# Antibody Fv design against a helix-turn-helix domain containing protein

Target sequence: MKTQTSQNERILRHLRTAGSITWVEASDSYGVRSLTRRIRDLRDLGHQIIAETKAHKVTGQRYVRYHLVESPAQRAAA

Starting Fv, with VH and VL each numbered sequentially: VH: EVQLVQSGAEVKKPGESLKISCKGSGYTFTRHAIGWVRQMPGKGLEWMGVILPRAGLIRYSPSFQGQVTISADKSISTAYLQWSSLKASDTAMYYCARFGGFPNLGGRGHIEHVWGKGTTVTVSS VL: QSVLTQPPSASGTPGQRVTISCSGSSSNIGSRAVYWYQQLPGTAPKLFIYRNNQRASGVPDRFSGSKSGTSASLAISGLRSEDEADYYCAAVDRDTDLTVFGTGTKVTVL

Predicted starting complex, target first:
Amino acid sequence: MKTQTSQNERILRHLRTAGSITWVEASDSYGVRSLTRRIRDLRDLGHQIIAETKAHKVTGQRYVRYHLVESPAQRAAA
Amino acid sequence: EVQLVQSGAEVKKPGESLKISCKGSGYTFTRHAIGWVRQMPGKGLEWMGVILPRAGLIRYSPSFQGQVTISADKSISTAYLQWSSLKASDTAMYYCARFGGFPNLGGRGHIEHVWGKGTTVTVSS
Amino acid sequence: QSVLTQPPSASGTPGQRVTISCSGSSSNIGSRAVYWYQQLPGTAPKLFIYRNNQRASGVPDRFSGSKSGTSASLAISGLRSEDEADYYCAAVDRDTDLTVFGTGTKVTVL
Repeated sequence: MKTQTSQNERILRHLRTAGSITWVEASDSYGVRSLTRRIRDLRDLGHQIIAETKAHKVTGQRYVRYHLVESPAQRAAA
Repeated sequence: EVQLVQSGAEVKKPGESLKISCKGSGYTFTRHAIGWVRQMPGKGLEWMGVILPRAGLIRYSPSFQGQVTISADKSISTAYLQWSSLKASDTAMYYCARFGGFPNLGGRGHIEHVWGKGTTVTVSS
Repeated sequence: QSVLTQPPSASGTPGQRVTISCSGSSSNIGSRAVYWYQQLPGTAPKLFIYRNNQRASGVPDRFSGSKSGTSASLAISGLRSEDEADYYCAAVDRDTDLTVFGTGTKVTVL
């Protein structure tokens, strides 16, 4: 079983690659059971994340897509 | 290098439309947010709103909702701020800025907030 | 409307320590990281402090930031004439996901 730090790293990596994530994507891709808590952890570390509330076109069920507001990753001294 | 190049100064009359631009270079334009900031003469900084070009997601500060339009053209790496009908009270300096979150988990690396040099908009009869 | 409150001015003689306060609420400074910007006359703002207390690249170590509760502080030790500028704090508001700026502090070197 992966640690919460490992789940935070996986979620952050996904956000940097894809730009956004939903709870279904987090569950299906990484086995993360509480995306809301991982997003809170990332925000506590200073990552800027914007929540977009959406409605599923077929069911009308509301869900949230979290978007990363990112600077480019910087390498340690060049 | 990362740069934001803003369009030139504008002198307009009340009621005219205006669209000012902010062209980003040196980075992947669609992956990062562009924010717009107003600074009225002699006053402080005011956040107007932000666009995430990849998602087409736009968020306005409440004071600016319905007052301006923020948009982007991904094909030319350019963000826009637009008025349909200018007022004298729109006279100000307008900055675009590329904001981002923090470095990797654990806080290593740099954070870069890059600002354009500003576009002066003067609206007078 | 949510705004971060700063004193309108602060002053000191060269070599003195100047401290600028920034007062917010639980929805901004209390929940999210604090940034500080320096704006020299006639120029765009420049990031000086991020993540409450981290200096941006090229910022002298005489600049330091701190945060406690819903308030933040920028300190300039060893004040120099080139530090004469406007300083703004900022934080994201958790309820809107948008930045809120401070009212700004003009630092004068006497």

All structures and binding outcomes described here were predicted by computation, and none was measured in an assay.

## Round 1

VH G106S (CDR-H3) and VL A56P (CDR-L2) were introduced into the starting design, which had no reliable pose from which to read contacts. The predicted outcome for target engagement was an improvement, and this variant became the template for further replacements. VH Ser106 only grazed target Leu45, and VL Pro56 made no stable contact, so any benefit was probably indirect.

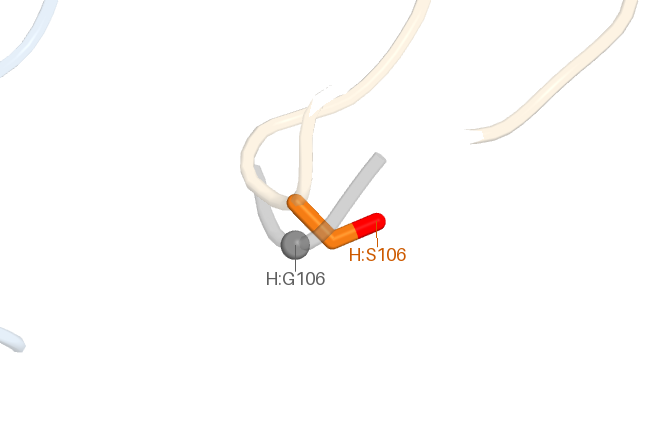
VH G106S, with no target residue near enough to draw; close-ups show old side chains in gray, new ones in orange and target residues in blue. In every panel, a dashed line is a polar contact in that particular model; the discussion ignores those that don't recur across predictions.

## Round 2

VH G101V (CDR-H3) was combined with VL R32Q (CDR-L1). VH Gly101 had formed a backbone-to-backbone hydrogen bond with target Val69, and VL Arg32 had rested against target Arg43 despite their like charges. The computed verdict was greatly reduced binding, with no reliable pose. A branched valine may have hindered the close backbone approach, but the two effects were not separated.

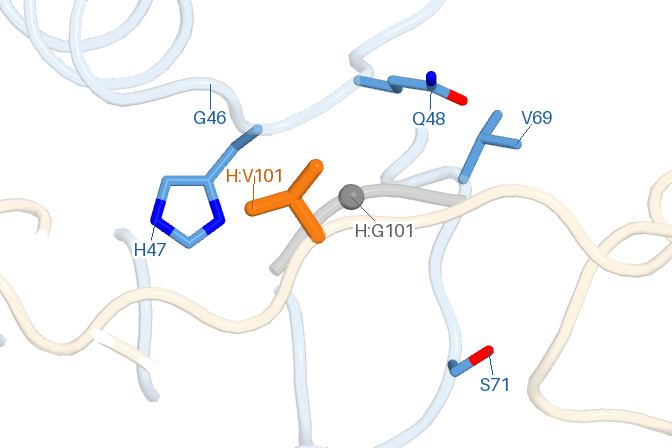
VH G101V beside target Gly46, His47, Gln48, Val69 and Ser71.

## Round 3

VL D97N (CDR-L3) replaced an aspartate that formed a salt bridge with target Arg43, lay against Ile50 and hydrogen-bonded to the Ala51 backbone. The modelled interface was far worse than the template's, and no dependable pose emerged. Asparagine is similar in size but neutral, which implicated the lost charge.

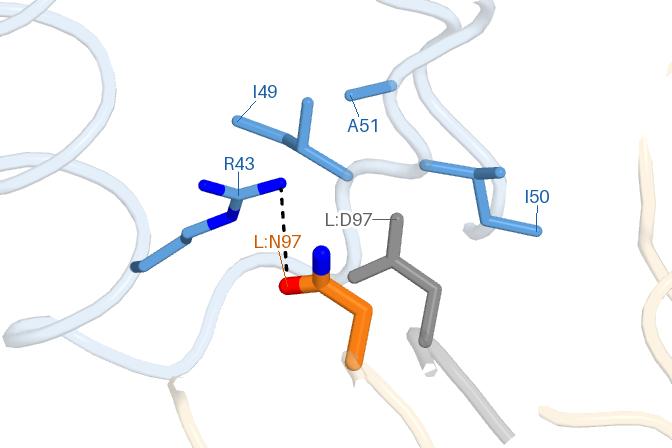
VL D97N with target Arg43, Ile49, Ile50 and Ala51.

## Round 4

VH G107L and I111T (CDR-H3) accompanied VL R32G. The original residues had, respectively, brushed target Leu45, brushed Ser71 and packed against Arg43. The predicted outcome was a large loss, leaving the pose unresolved. Both variants lacking VL Arg32 had fared badly, but each also replaced a CDR-H3 glycine, so the cause remained ambiguous.

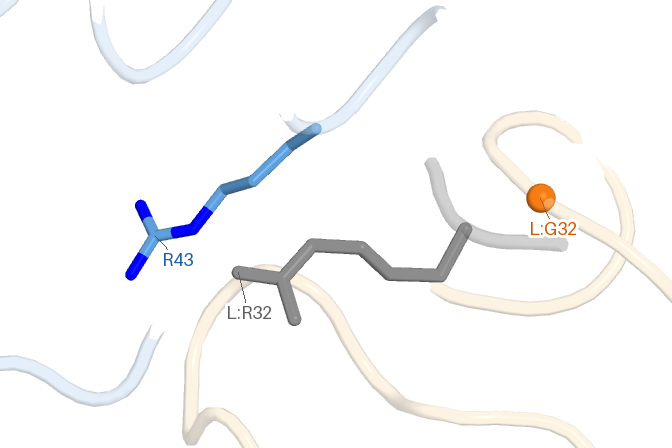
VL R32G next to target Arg43.

## Round 5

VH F99H (CDR-H3) altered a phenylalanine in marginal contact with target Gln48, Val69 and Glu70. The verdict was sharply reduced predicted binding, without a settled pose. Such light contacts did not explain the effect; the more polar ring may have disturbed the loop's conformation.

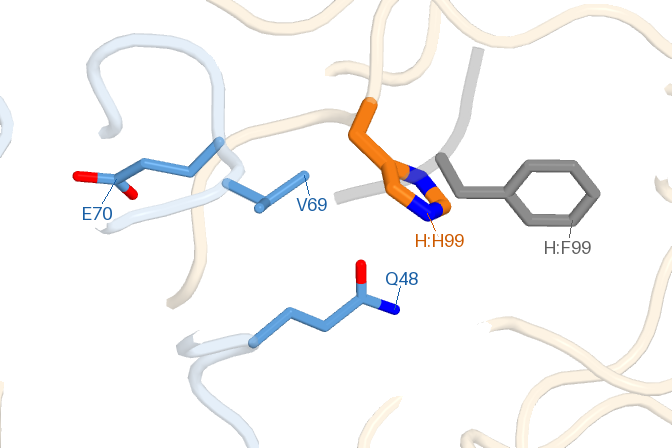
VH F99H near target Gln48, Val69 and Glu70.

## Round 6

VH F99G removed the same ring, while VH F102Y added a hydroxyl to a CDR-H3 residue that had packed against target Leu45 and Gly46 and bonded through its backbone to His47. The computed interface was much poorer than the template's and had no reliable pose. Added loop flexibility or a poorly accommodated hydroxyl could have been responsible.

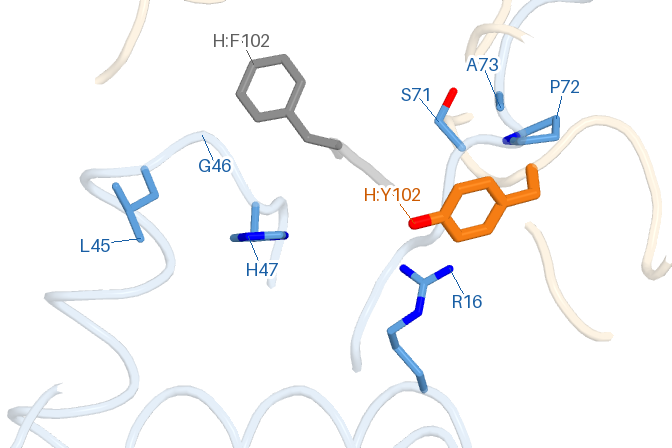
VH F102Y laid onto the earlier design's pose, with target Arg16, Leu45 to His47 and Ser71 to Ala73.

## Round 7

VH L52E and R59Y (CDR-H2) were tested with VH E112R (CDR-H3). The leucine had packed against target His67, the arginine had hydrogen-bonded to the Ala51 backbone, and the glutamate had skimmed Ser71 and Ala73. The outcome for predicted engagement was a large loss, and no pose could be assigned. All three replacements changed charge, and one placed a carboxylate at a packing site, but their contributions were not isolated.

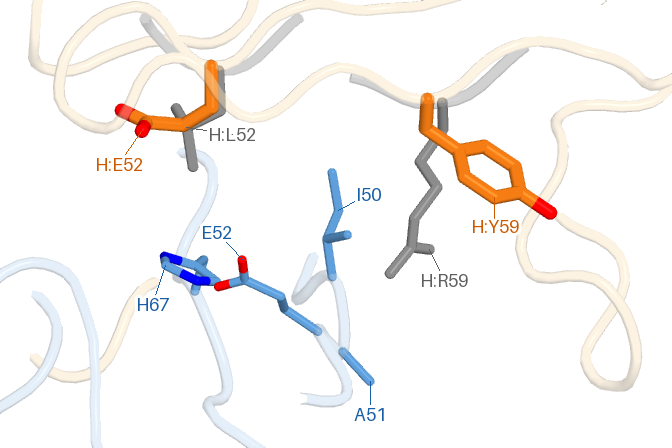
VH R59Y and L52E laid onto the earlier design's pose, with target Ile50, Ala51, Glu52 and His67.

## Round 8

VL D97V put a hydrophobic side chain in place of the aspartate paired with target Arg43. The modelled verdict was greatly reduced binding, again without a dependable pose. Valine might pack against target Ile50 but, like asparagine, could not supply the salt bridge.

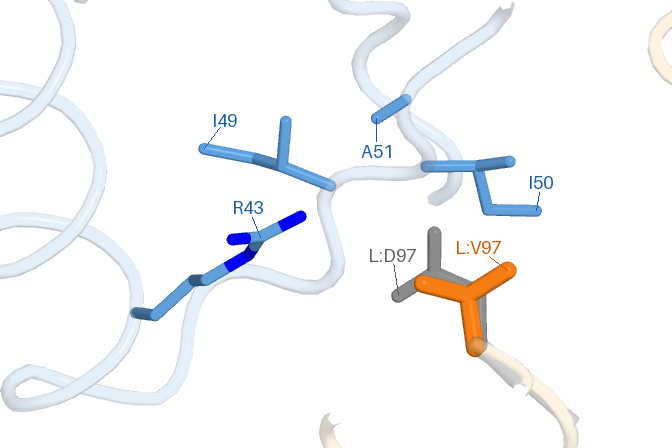
VL D97V with target Arg43, Ile49, Ile50 and Ala51.

## Round 9

VH F102L replaced the ring lying on target Leu45 and Gly46. The predicted interface was about equal to that of the template, which was retained. VH Leu102 packed against target Gly46 and His47, while VH Pro103 lost a backbone hydrogen bond to target Arg16 and VH His110 lost contact with target Gln74. An aliphatic side chain apparently served as well as an aromatic one.

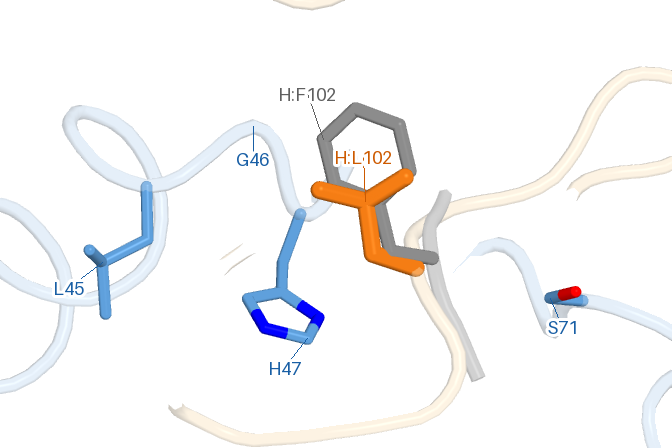
VH F102L with target Leu45, Gly46, His47 and Ser71.

## Round 10

VH A55P (CDR-H2), F99P and N104D (CDR-H3) were made together. The alanine had lightly touched target His67, the phenylalanine had grazed Gln48, Val69 and Glu70, and the asparagine's backbone had bonded to His47. The predicted outcome was an improvement, and the variant became the template.

VH Pro55 packed against target His67, VH Pro99 packed against target Val69 and made backbone hydrogen bonds with Ser71, and VH Asp104 brushed target Leu12 and Arg16. VH His32 and Arg98 also bonded to target Ser71, and the VL Asp97 backbone to target Gln48, although VH Arg59 lost its bond to target Ala51. The prolines may have stiffened their loops favorably, but no single replacement could be credited.

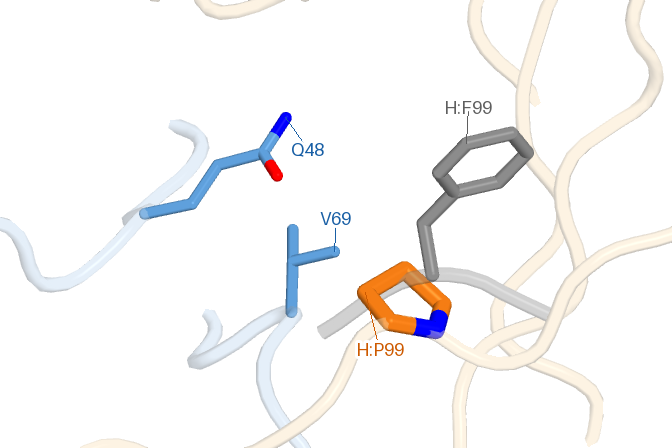
VH F99P beside target Gln48 and Val69.

## Round 11

VH P53L (CDR-H2) changed a residue with no persistent target contact. The computed verdict was improved binding, and the replacement was carried forward. VH Leu53 made no stable contact either, but packing against target Val69 passed from VH Ala33 to VH Leu52. Removing the proline may have let the loop settle differently.

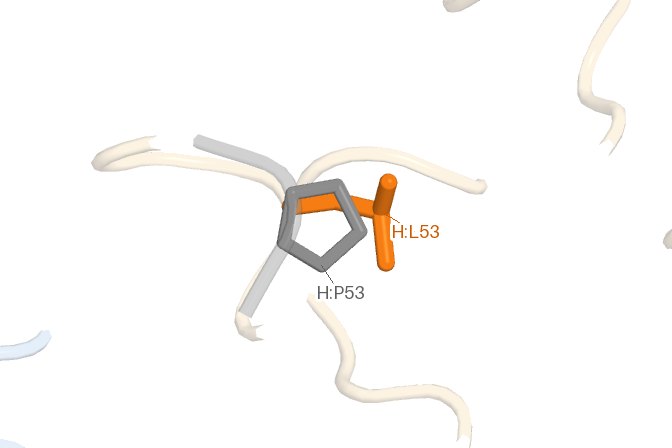
VH P53L, with no target residue close enough to draw.

## Round 12

VH P99W was paired with VH H110E (CDR-H3). The proline had contacted target Val69 and Ser71, and the histidine had shared a backbone hydrogen bond with Gln74. The modelled interface was worse than the template's. VH Trp99 bonded to target Gln48 and kept a backbone bond with Ser71 but no longer packed against Val69, while VH Glu110 merely brushed target Arg75. Lost loop rigidity or the missing Gln74 bond could account for the decline.

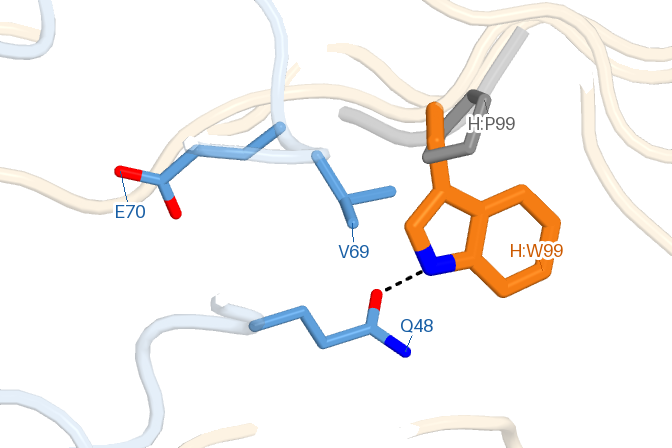
VH P99W with target Gln48, Val69 and Glu70.

## Round 13

VH G100H and D104T (CDR-H3) were combined with VL D97S. The glycine had grazed target Glu70 and Ser71, and VH Asp104 had grazed target Leu12 and Arg16. VL Asp97 had engaged target Arg43 and Gln48 through Ala51. The outcome for predicted engagement was a loss.

Both new VH residues made only faint contacts. VL Ser97 retained target Gln48 and Ile50 but lost Ile49, Ala51 and the Arg43 salt bridge, although VL Arg32 gained a bridge to target Asp44. The missing carboxylate was a plausible contributor, though this template kept a pose without it.

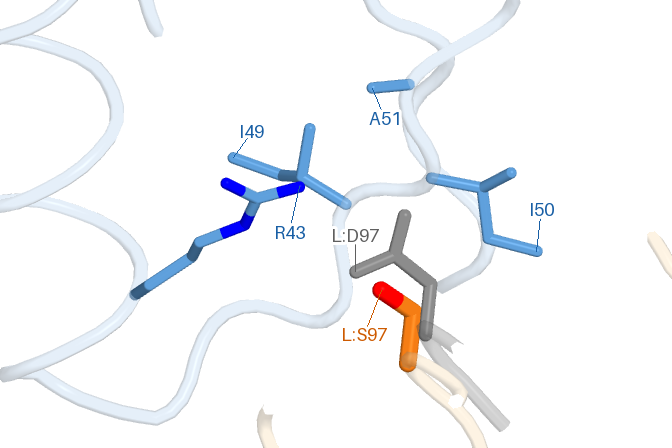
VL D97S with target Arg43, Ile49, Ile50 and Ala51.

## Round 14

VH H113G (CDR-H3) removed a side chain with no stable target contact. The verdict was improved predicted binding, and the variant became the template. VH Gly113 also stayed clear of the target, but the backbones of VH Gly100 and Phe102 gained hydrogen bonds to target Ser71 and Glu70, respectively. VH Leu105 moved from target Glu9 to Leu45, and VH Pro99 stopped packing against target Val69. Greater freedom at the loop's base may have allowed this rearrangement.

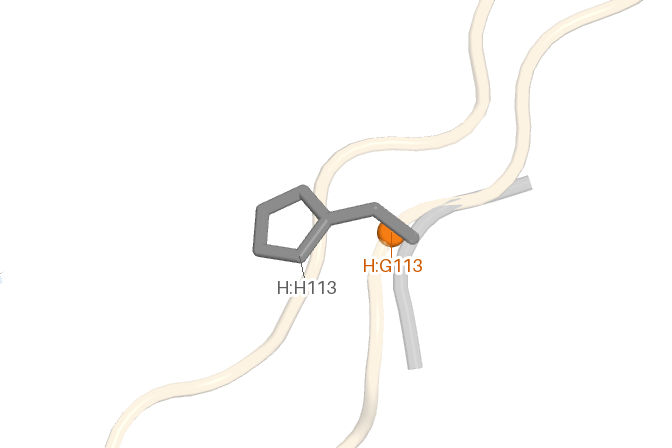
VH H113G, with no target residue within drawing range.

## Round 15

VH L52K introduced a charge where leucine had packed against target His67. The computed interface was far worse than the template's. The pose shifted, placing VH Lys52 against target Val58; VH Arg31 left target Pro72, and VH Arg54 lost its bonds to the target Thr17 and Ala18 backbones. Together with the earlier glutamate variant, this suggested that the site favored a nonpolar side chain over either charge.

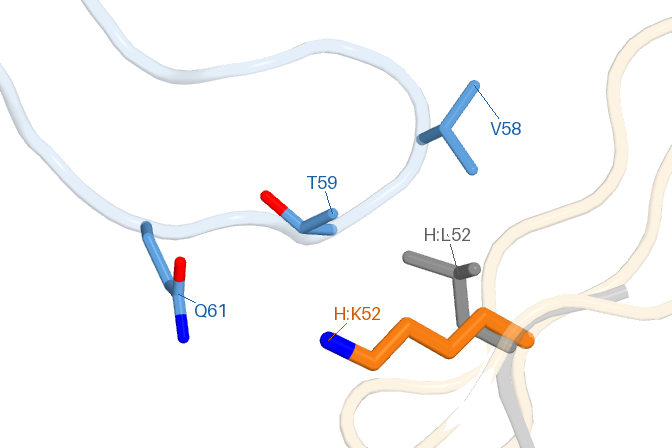
VH L52K with target Val58, Thr59 and Gln61, the old binder laid onto the new pose.

## Round 16

VH Y27R (CDR-H1) replaced a tyrosine that had no lasting target contact. The predicted outcome was a loss. VH Arg27 made no steady contact either, but VH Gly100 and Ile111 lost their interactions with target Ser71, while VH Ala33 and Pro99 regained packing against target Val69. The tyrosine may have supported the neighboring loops from within the antibody.

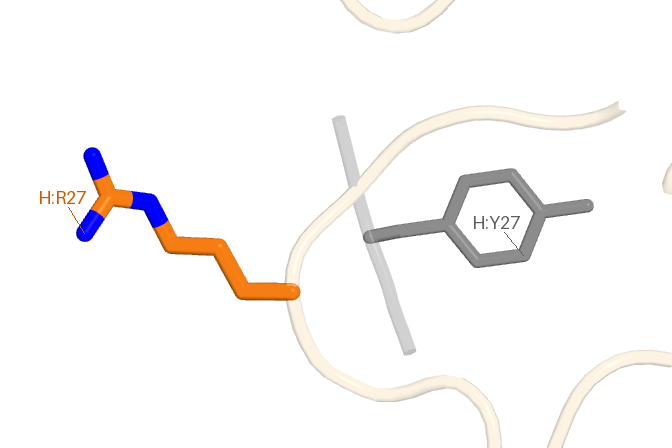
VH Y27R, with the old binder laid onto the new pose and no target residue near enough to draw.

## Final design and target preferences

The best design came from round 14 and carried VH P53L, A55P, F99P, N104D, G106S and H113G with VL A56P. It had a confidently modelled interface and far better predicted binding than the starting Fv.

Final sequences: VH: EVQLVQSGAEVKKPGESLKISCKGSGYTFTRHAIGWVRQMPGKGLEWMGVILLRPGLIRYSPSFQGQVTISADKSISTAYLQWSSLKASDTAMYYCARPGGFPDLSGRGHIEGVWGKGTTVTVSS VL: QSVLTQPPSASGTPGQRVTISCSGSSSNIGSRAVYWYQQLPGTAPKLFIYRNNQRPSGVPDRFSGSKSGTSASLAISGLRSEDEADYYCAAVDRDTDLTVFGTGTKVTVL

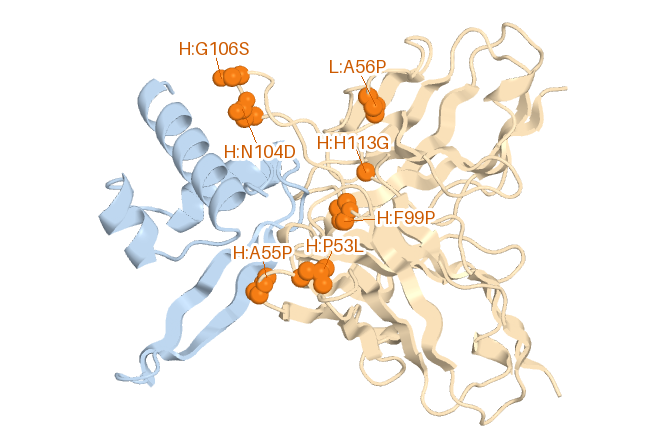
The final complex, with the target in pale blue, the binder in pale orange and side chains differing from the start as orange spheres.

The predictions favored a carboxylate at VL 97, paired with target Arg43 and lying along the Ile49 to Ala51 strand, and a nonpolar residue at VH 52, which joined VH Pro55 and Leu57 against target His67. Target Ser71 was held by VH His32, VH Ile111 and the backbones of VH Pro99 and Gly100. VH 102 accepted phenylalanine or leucine. VH Arg31 and Arg54 bonded to the target backbone from Arg16 to Ala18, and VL Arg51 and Tyr35 did so at Leu45 and Gly46, although these four residues were never varied.

Away from direct contact, the predictions favored leucine at VH 53 and glycine at VH 113, probably through loop shape. They disfavored neutralizing VL Asp97, placing a charge at VH 52, histidine at VH 99 and arginine at VH 27. Replacing VL Arg32 or the glycines at VH 100, 101 and 107 also accompanied predicted losses, but only in combination with other changes.